The target was the 8-oxo-dGTP pyrophosphatase MutT, a NUDIX family enzyme from Rhodanobacteraceae.

Target sequence: MNGIDAQRLRRAVRDLADPPAGDGWNTADLADALGDGPLRQAAVLVPFVRRGDDLSVLFTRRAGHLRTHAGQVSFPGGAIDADDADAVAAALRETEEETGILPADVEPFGFLDGFDTVSGYHVFPVTGFVRGGYLLRMQEAEVDEVFEVPLDFLLAPVNLRRERIDWRGKARTIYAYEWEGRRIWGATAAMLKNLIDRLERSA

Starting nanobody, numbered sequentially along the chain: QVQLQESGGGLVQPGGSLRLSCAASGSTFSSLILGWYRQPPGKQREWVATILDNGRTLYADSVKGRFAISRDNAKNTVYLQMNDLKPEDTAVYYCNAFNSSGQSWGQGTQVTVSS

A model of the two together, with the target as the first chain:
């Protein structure tokens, strides 16, 4: 799936008017790991940065001194607050807070499928194009690094690693990427796998 | 790579208590998802308990209310407190950790519940 452009991405995702509703694509797989209580709501920005005729994907790395998820590579995002108008607003707010990238530099264009995390969140992955001239003001208390990975790298099948793990007595496949000494895995890699699946279905 | 070493196993009477410890090294402990598994004699290894990096705990139904998993990030150690032990709890208990680098296992510690 090399050479994917903005038009192709727009066809692959859910329309902004059609946010994911109901259970996430992995809710059944996690039902025995999650409690019966309602999941907290979260939104992330899946940010496609324009680089001439090419696209890259922007990631954050959590500061190493944080109590949870220290050093983890993820998309910008967090919990949806009561004051957020919707998941898109939450994704943009969290992106600005963590990276300094302004909402005016982001064009949201759709959603990937919703999903649950083992940490107890239901996540709305908001897709957006980011202007190549964005300026960083990282929130150093939360984020050690912001970096970009070429979209062509992420979409090349040879670069997506699959690992079999024993998750609470059940065999599971997890996904990962290695790029320039960085490991992208967990929910972040799963969202990228969801993007790949949607691109294949919308071909 | 995470290295894991269990301790605290032994022989205990039914109804007794035992605390297992697992020391971790070779990775940032606070980012680990940690768990305990066990392999009863002649059976496949089965999941017992998990503690997430945010402190949330999960238990197999067979041990709920009797076992408690906990972590001490300052000592890089995960614990399994086992109370009201039954002969069915006899097994080799394995510590487990995973993070971005994959899944690691300890060597195991024997727990025997017998009169």
């Amino acid at each position: 799936m090399n050479g994917i452009d903005a038009q192709r991405l727009r066809r692959a995702v859910r329309d902004l008017a059609d946010p994911p509703a109901g259970d996430g694509w992995n809710t059944a797989d996690l039902a025995d790991a999650l409690g019966d209580g309602p999941l907290r709501q979260a939104a992330v920005l899946v940010p496609f940065v324009r680089r001439g005729d090419d696209l890259s994907v922007l990631f954050t790395r959590r500061a190493g001194h944080l109590r949870t998820h220290a050093g983890q590579v993820s998309f910008p995002g967090g919990a949806i607050d009561a004051d957020d108008a919707d998941a898109v607003a939450a994704a943009l707010r969290e992106t600005e807070e963590e990276t300094g990238i302004l909402p005016a530099d982001v064009e949201p264009f759709g959603f990937l499928d919703g999903f649950d995390t083992v940490s107890g969140y239901h996540v709305f992955p908001v897709t957006g194009f980011v202007r190549g001239g964005y300026l960083l003001r990282m929130q150093e208390a939360e984020v050690d690094e912001v970096f970009e990975v070429p979209l062509d790298f992420l979409l090349a099948p040879v670069n997506l690693r699959r690992e079999r793990i024993d998750w609470r007595g059940k065999a599971r496949t997890i996904y990962a990427y290695e790029w320039e000494g960085r490991r992208i895995w967990g929910a972040t890699a799963a969202m990228l796998k969801n993007l790949i699946d949607r691109l294949e279905r919308s071909a | 790579q995470v290295q894991l070493q269990e301790s605290g196993g032994g022989l205990v009477q039914p109804g007794g208590s035992l605390r297992l410890s697992c020391a971790a090294s070779g990775s940032t402990f606070s980012s680990l998802i940690l768990g305990w598994y066990r392999q009863p004699p002649g059976k496949q290894r089965e999941w017992v308990a998990t503690i997430l990096d945010n402190g949330r705990t999960l238990y197999a139904d067979s041990v709920k209310g009797r076992f408690a998993i906990s972590r001490d990030n300052a000592k890089n150690t995960v614990y399994l407190q086992m109370n009201d032990l039954k002969p069915e709890d006899t097994a080799v208990y394995y510590c487990n950790a995973f993070n971005s680098s994959g899944q690691s296992w300890g060597q195991g510690t024997q727990v025997t519940v017998s009169s």

All structures and binding outcomes described here were computed by a predictive model, and none was measured.

## Variant 1: arginine 56 to isoleucine

Changing arginine 56 to isoleucine, in the binder's CDR2, gave a variant that was superior by the score. The arginine had rested against target Leu34, whereas the isoleucine met Ser119 in a target loop. Elsewhere, binder Thr50 gained a contact with target Trp167 as binder Ile33 lost one, and binder Ser100 formed a new hydrogen bond to target Arg183. The arginine had made no salt bridge, so a compact, nonpolar side chain may have served better at little cost. This variant became the parent sequence.

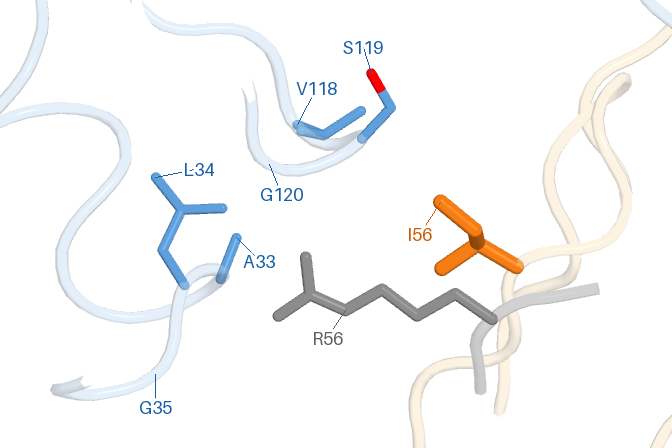
Arginine 56 to isoleucine near target Leu34, Val118 and Ser119, with the old side chain in gray, the new one in orange and target residues in blue. Dashes in these pictures mark polar contacts in a single prediction; only those that persist from model to model count as bonds in the text.

## Variant 2: asparagine 54 to glutamate

The predicted effect of changing asparagine 54 to glutamate, also in CDR2, was positive. Both side chains lay against the target's loop residues Thr68 and His69, and the only new contact joined binder Phe98 to target Trp185. A carboxylate can be a favorable neighbor for histidine, but no new polar bond appeared, so the cause of the gain was uncertain. Glu54 joined Ile56 in the parent sequence.

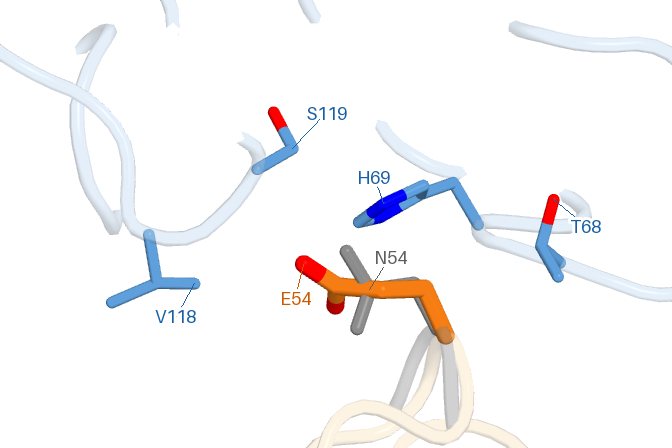
Asparagine 54 to glutamate beside target Thr68 and His69.

## Variant 3: aspartate 53 to proline

With aspartate 53 changed to proline in CDR2, the variant was inferior by the score. Proline made fuller contact with target His69, which the aspartate had only grazed. Binder Glu54 also gained a hydrogen bond to that histidine, and binder Ser100 settled against target Arg183. However, binder Leu52 parted from target Trp167, and binder Asn99 from target Trp185. Those losses on two large aromatic surfaces may have outweighed the gains, and Asp53 was kept.

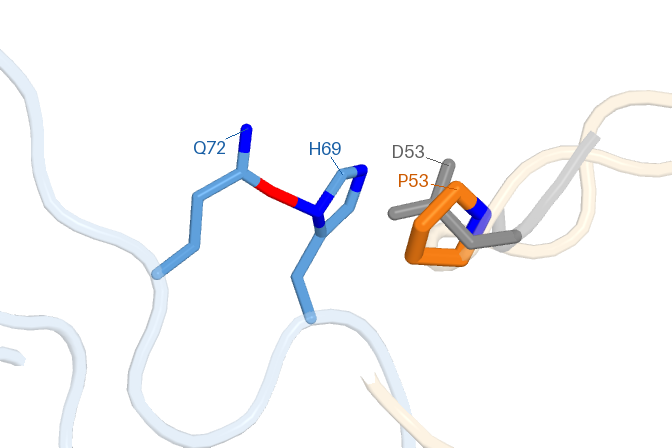
Aspartate 53 to proline, shown with target His69 and Gln72.

## Variant 4: serine 100 to proline

Changing serine 100 to proline, in CDR3, had a strongly negative predicted effect. The serine had hydrogen-bonded to target Arg183 and leaned on target Trp185, but the variant could not be placed reliably on the target. Proline removes the hydroxyl and restricts the backbone, and either might have unsettled the loop in this particular parent sequence. The change was dropped.

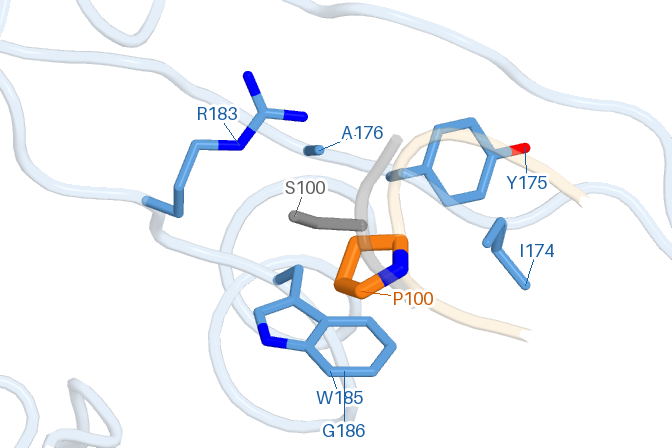
Serine 100 to proline, overlaid on the parent's pose near target Ala176, Arg183 and Trp185.

## Variant 5: serine 100 to valine

The variant that changed serine 100 to valine proved inferior by the score. Valine touched target Ala176, Arg183 and Trp185, a broader set of neighbors than serine had, but its side chain could not form the hydrogen bond to Arg183. Binder Phe98 also lost touch with target Trp185. The added nonpolar contact apparently did not repay these losses, and the serine stayed.

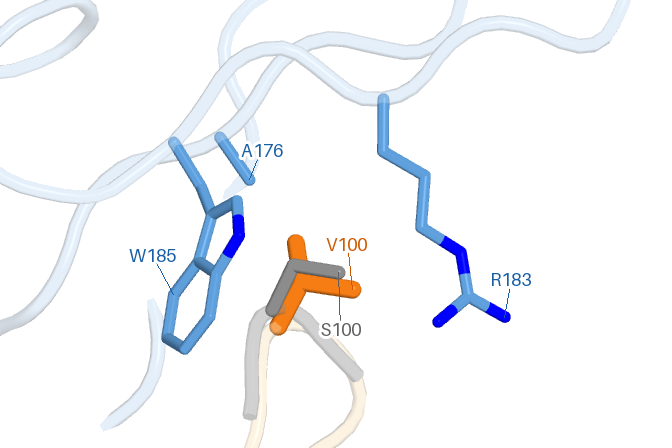
Serine 100 to valine among target Ala176, Arg183 and Trp185.

## Variant 6: glutamine 103 to glutamate

When glutamine 103 was changed to glutamate in CDR3, the result was far inferior by the score. The glutamine had lain along target Ile165 and Asp166, in a strand, and hydrogen-bonded to the backbone of Asp166. The variant yielded no dependable binding arrangement. Glutamate has almost the same shape as glutamine, which suggested a chemical cause: it lacks the amide's hydrogen bond donor and would bring negative charge close to the target's aspartate. Gln103 was retained.

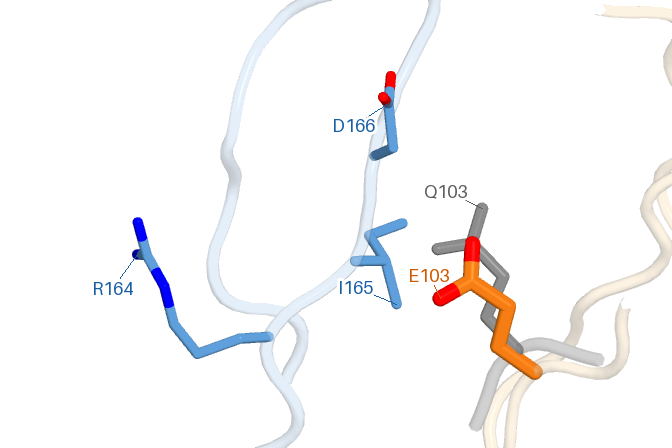
Glutamine 103 to glutamate, superposed on the parent's pose beside target Arg164, Ile165 and Asp166.

## Variant 7: isoleucine 56 to methionine

The predicted effect of changing isoleucine 56 to methionine was strongly negative. In the parent sequence, the isoleucine sat against target Val118 and Ser119; with methionine, the nanobody's position on the target became uncertain. Nonpolar character alone was evidently not enough. Methionine is long and flexible like the original arginine, so this site may have preferred a short, branched side chain. Ile56 remained.

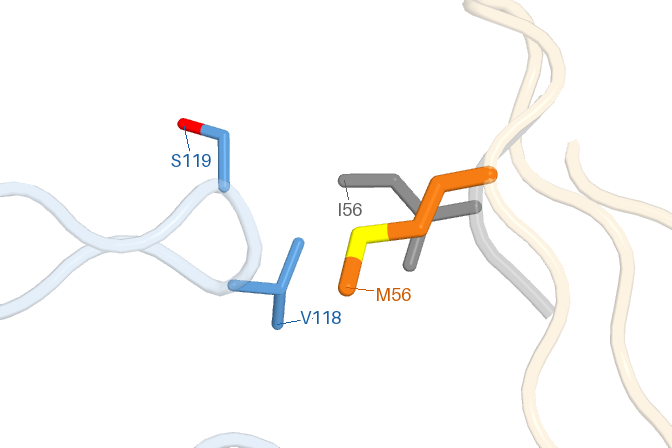
Isoleucine 56 to methionine next to target Val118 and Ser119.

## Variant 8: asparagine 99 to glutamine

Changing asparagine 99 to glutamine in CDR3 left the variant inferior by the score. The longer amide still touched target Trp185, as asparagine had. Binder Glu54 gained a hydrogen bond to target His69, while the binder's framework residue Trp105 lost contact with target Asp166. These small shifts did not clearly explain the decline. The parent sequence kept Asn99.

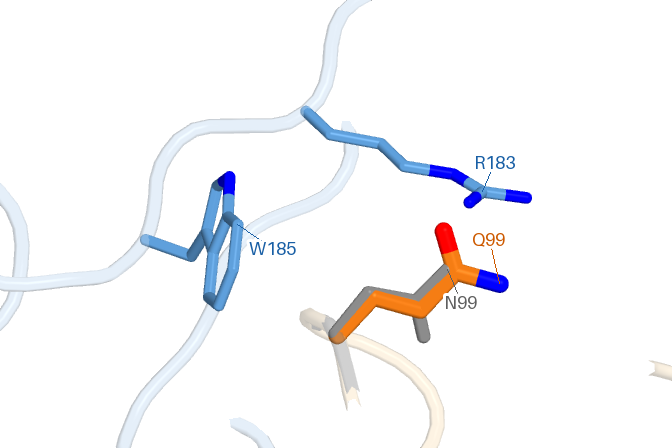
Asparagine 99 to glutamine near target Arg183 and Trp185.

## Variant 9: leucine 52 to histidine

For the change of leucine 52 to histidine, in CDR2, the predicted effect was large and negative. Leucine had bridged target Val118 and Trp167, and without it the model found no trustworthy complex. A flat, polar imidazole was probably a poor substitute for an aliphatic side chain between two hydrophobic residues. The change was not carried forward.

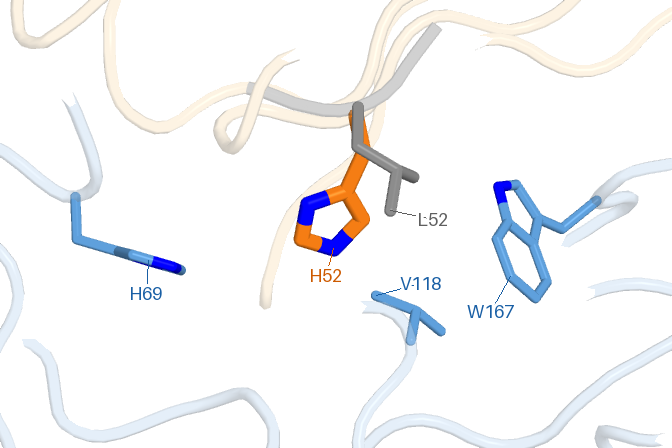
Leucine 52 to histidine, shown with target His69, Val118 and Trp167.

## Variant 10: glutamine 103 to arginine

Changing glutamine 103 to arginine produced a variant far inferior by the score. The glutamine's fit along target Ile165 and Asp166 gave way to a complex too uncertain to interpret. A positive charge might have seemed a natural partner for the aspartate, but the existing hydrogen bond was to its backbone. Since charges of both signs had fared badly, the site appeared to favor a neutral amide of the right reach, and Gln103 stayed.

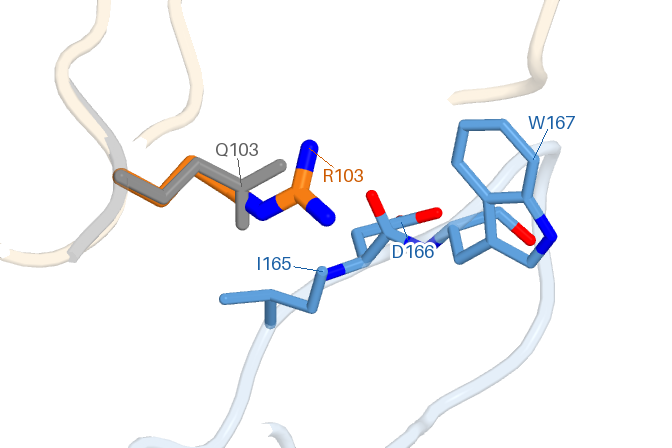
Glutamine 103 to arginine, laid over the parent's pose beside target Ile165, Asp166 and Trp167.

## Variant 11: serine 100 to lysine

A strongly negative predicted effect followed the change of serine 100 to lysine. No reliable binding geometry emerged to replace the serine's hydrogen bond to target Arg183 and its contact with target Trp185. The long, cationic side chain may have been crowded there, or repelled by the arginine. The parent sequence was unchanged.

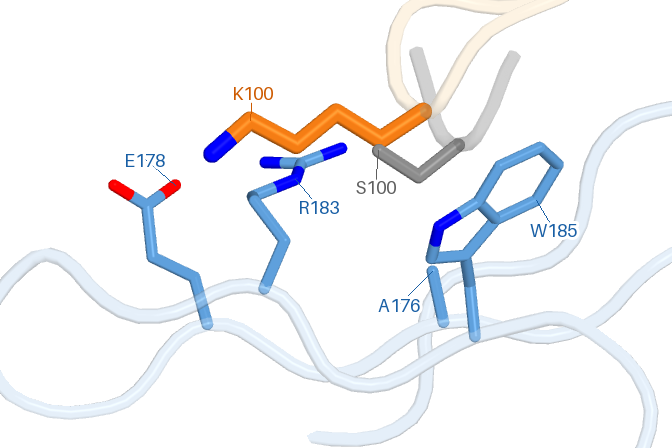
Serine 100 to lysine, placed on the parent's pose near target Glu178, Arg183 and Trp185.

## Variant 12: phenylalanine 98 to tyrosine

The variant that changed phenylalanine 98 to tyrosine, in CDR3, was inferior by the score. Tyrosine preserved the phenylalanine's contacts with target Ile165, Trp167 and Trp185, and also reached target Ile174. Its hydroxyl, however, found no hydrogen bond partner on the target. Extra bulk and an unpaired polar group in this hydrophobic patch plausibly cost more than the added contact returned. Tyrosine was not adopted.

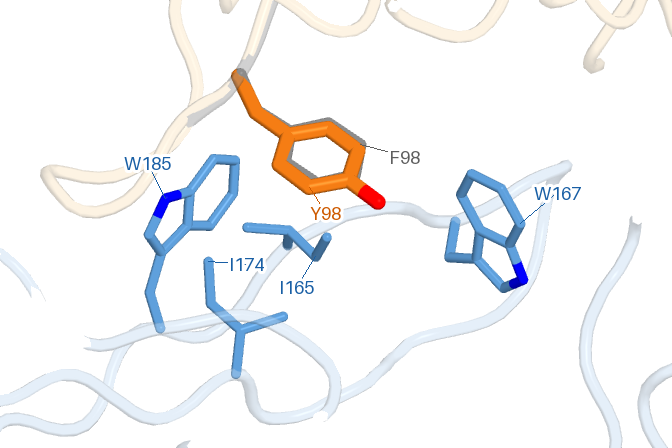
Phenylalanine 98 to tyrosine among target Ile165, Trp167, Ile174 and Trp185.

## Variant 13: aspartate 53 to asparagine

Changing aspartate 53 to asparagine had a negative predicted effect. Each side chain only brushed target His69, but binder Leu52 lost its contact with target Trp167, just as it had with proline at position 53. The shared loss suggested that the aspartate helped hold its neighbor in place, despite contributing little direct contact. Asp53 was kept.

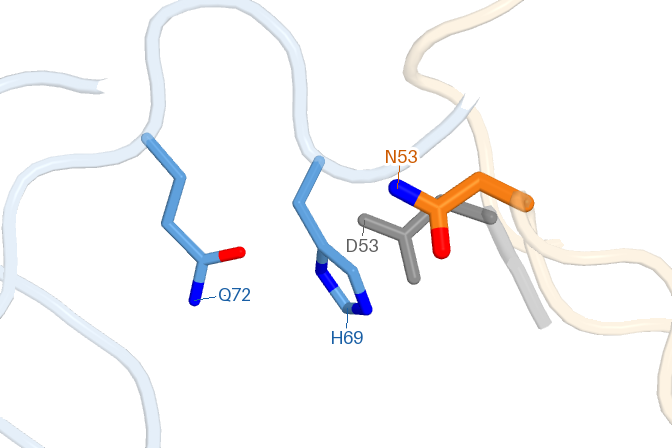
Aspartate 53 to asparagine near target His69 and Gln72.

## Variant 14: phenylalanine 98 to isoleucine

With phenylalanine 98 changed to isoleucine, the variant was superior by the score. Isoleucine kept the contacts with target Ile165 and Trp167 but did not reach Trp185. Binder Ile33, in CDR1, regained target Trp167, and binder Ser100 came to rest against target Arg183. Binder Asn99 and Trp105 lost their respective contacts with target Trp185 and Asp166. Taken with the tyrosine result, this suggested that a smaller hydrophobic residue let the surrounding side chains fit better. Ile98 entered the parent sequence.

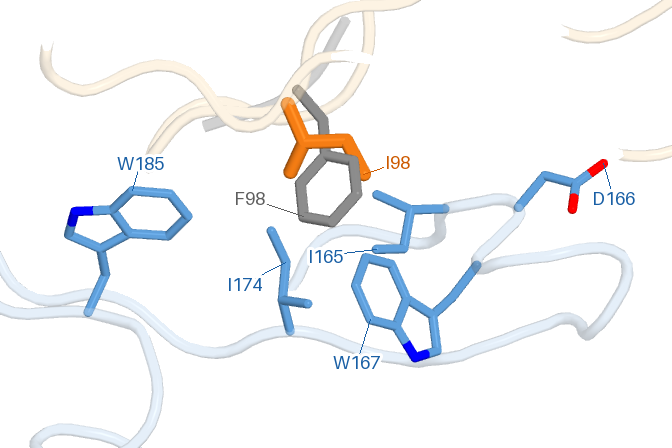
Phenylalanine 98 to isoleucine, shown with target Ile165, Trp167 and Trp185.

## Variant 15: serine 100 to proline

Changing serine 100 to proline, now alongside Ile98, had an essentially neutral predicted effect. Both residues lay against target Arg183 and Trp185. In this parent sequence the serine no longer hydrogen-bonded to Arg183, so proline may have had less to disrupt than in variant 4. The same change thus fared very differently once a nearby residue had been replaced. With no advantage gained, Ser100 remained.

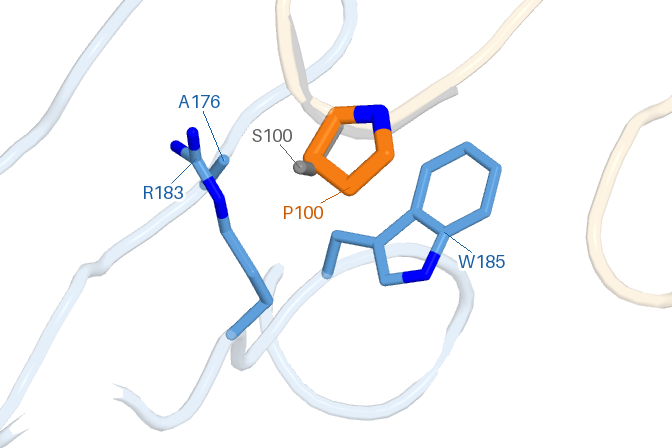
Serine 100 to proline beside target Ala176, Arg183 and Trp185.

## The resulting design

The best design was variant 14, which combined asparagine 54 to glutamate, arginine 56 to isoleucine and phenylalanine 98 to isoleucine. It was far superior to the starting nanobody by the score, and its interface was predicted with confidence.

Final sequence: QVQLQESGGGLVQPGGSLRLSCAASGSTFSSLILGWYRQPPGKQREWVATILDEGITLYADSVKGRFAISRDNAKNTVYLQMNDLKPEDTAVYYCNAINSSGQSWGQGTQVTVSS

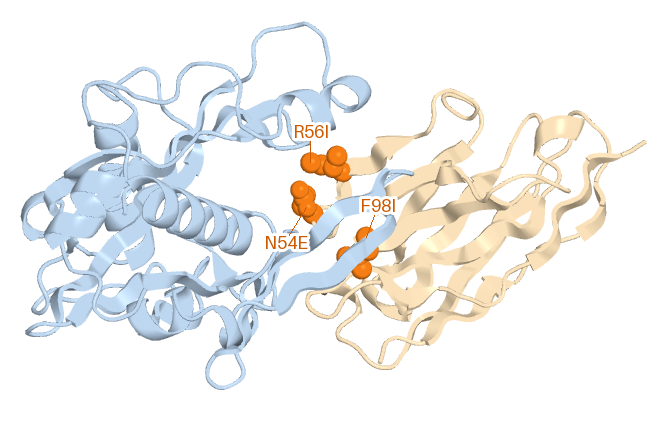
The whole final complex, with the target in pale blue, the binder in pale orange and the side chains that differ from the start as orange spheres.

## What the predictions favored

The modelled interface centered on target Trp167, surrounded by binder Ile33, Thr50, Leu52 and Ile98. Binder Leu52, Ile56 and Leu58 covered target Val118. The predictions favored branched aliphatic side chains here: leucine over histidine at 52, isoleucine over arginine or methionine at 56, and isoleucine over either aromatic tried at 98.

Along the target's backbone, binder Gln103 hydrogen-bonded to Asp166, and the framework's Tyr37 to both Asp166 and Arg168, while binder Trp47 and Leu58 lay against Arg168. Of these positions only 103 was varied, and it favored the neutral amide over either charge.

Near target His69, the predictions preferred aspartate at binder position 53 and glutamate at 54. Near target Arg183 and Trp185, they preferred asparagine to glutamine at binder position 99 and a small serine at 100, where valine and especially lysine were best avoided and proline was tolerated only alongside Ile98. Overall, they favored compact hydrophobic side chains and preserved backbone hydrogen bonds over bulk added for the sake of more contact.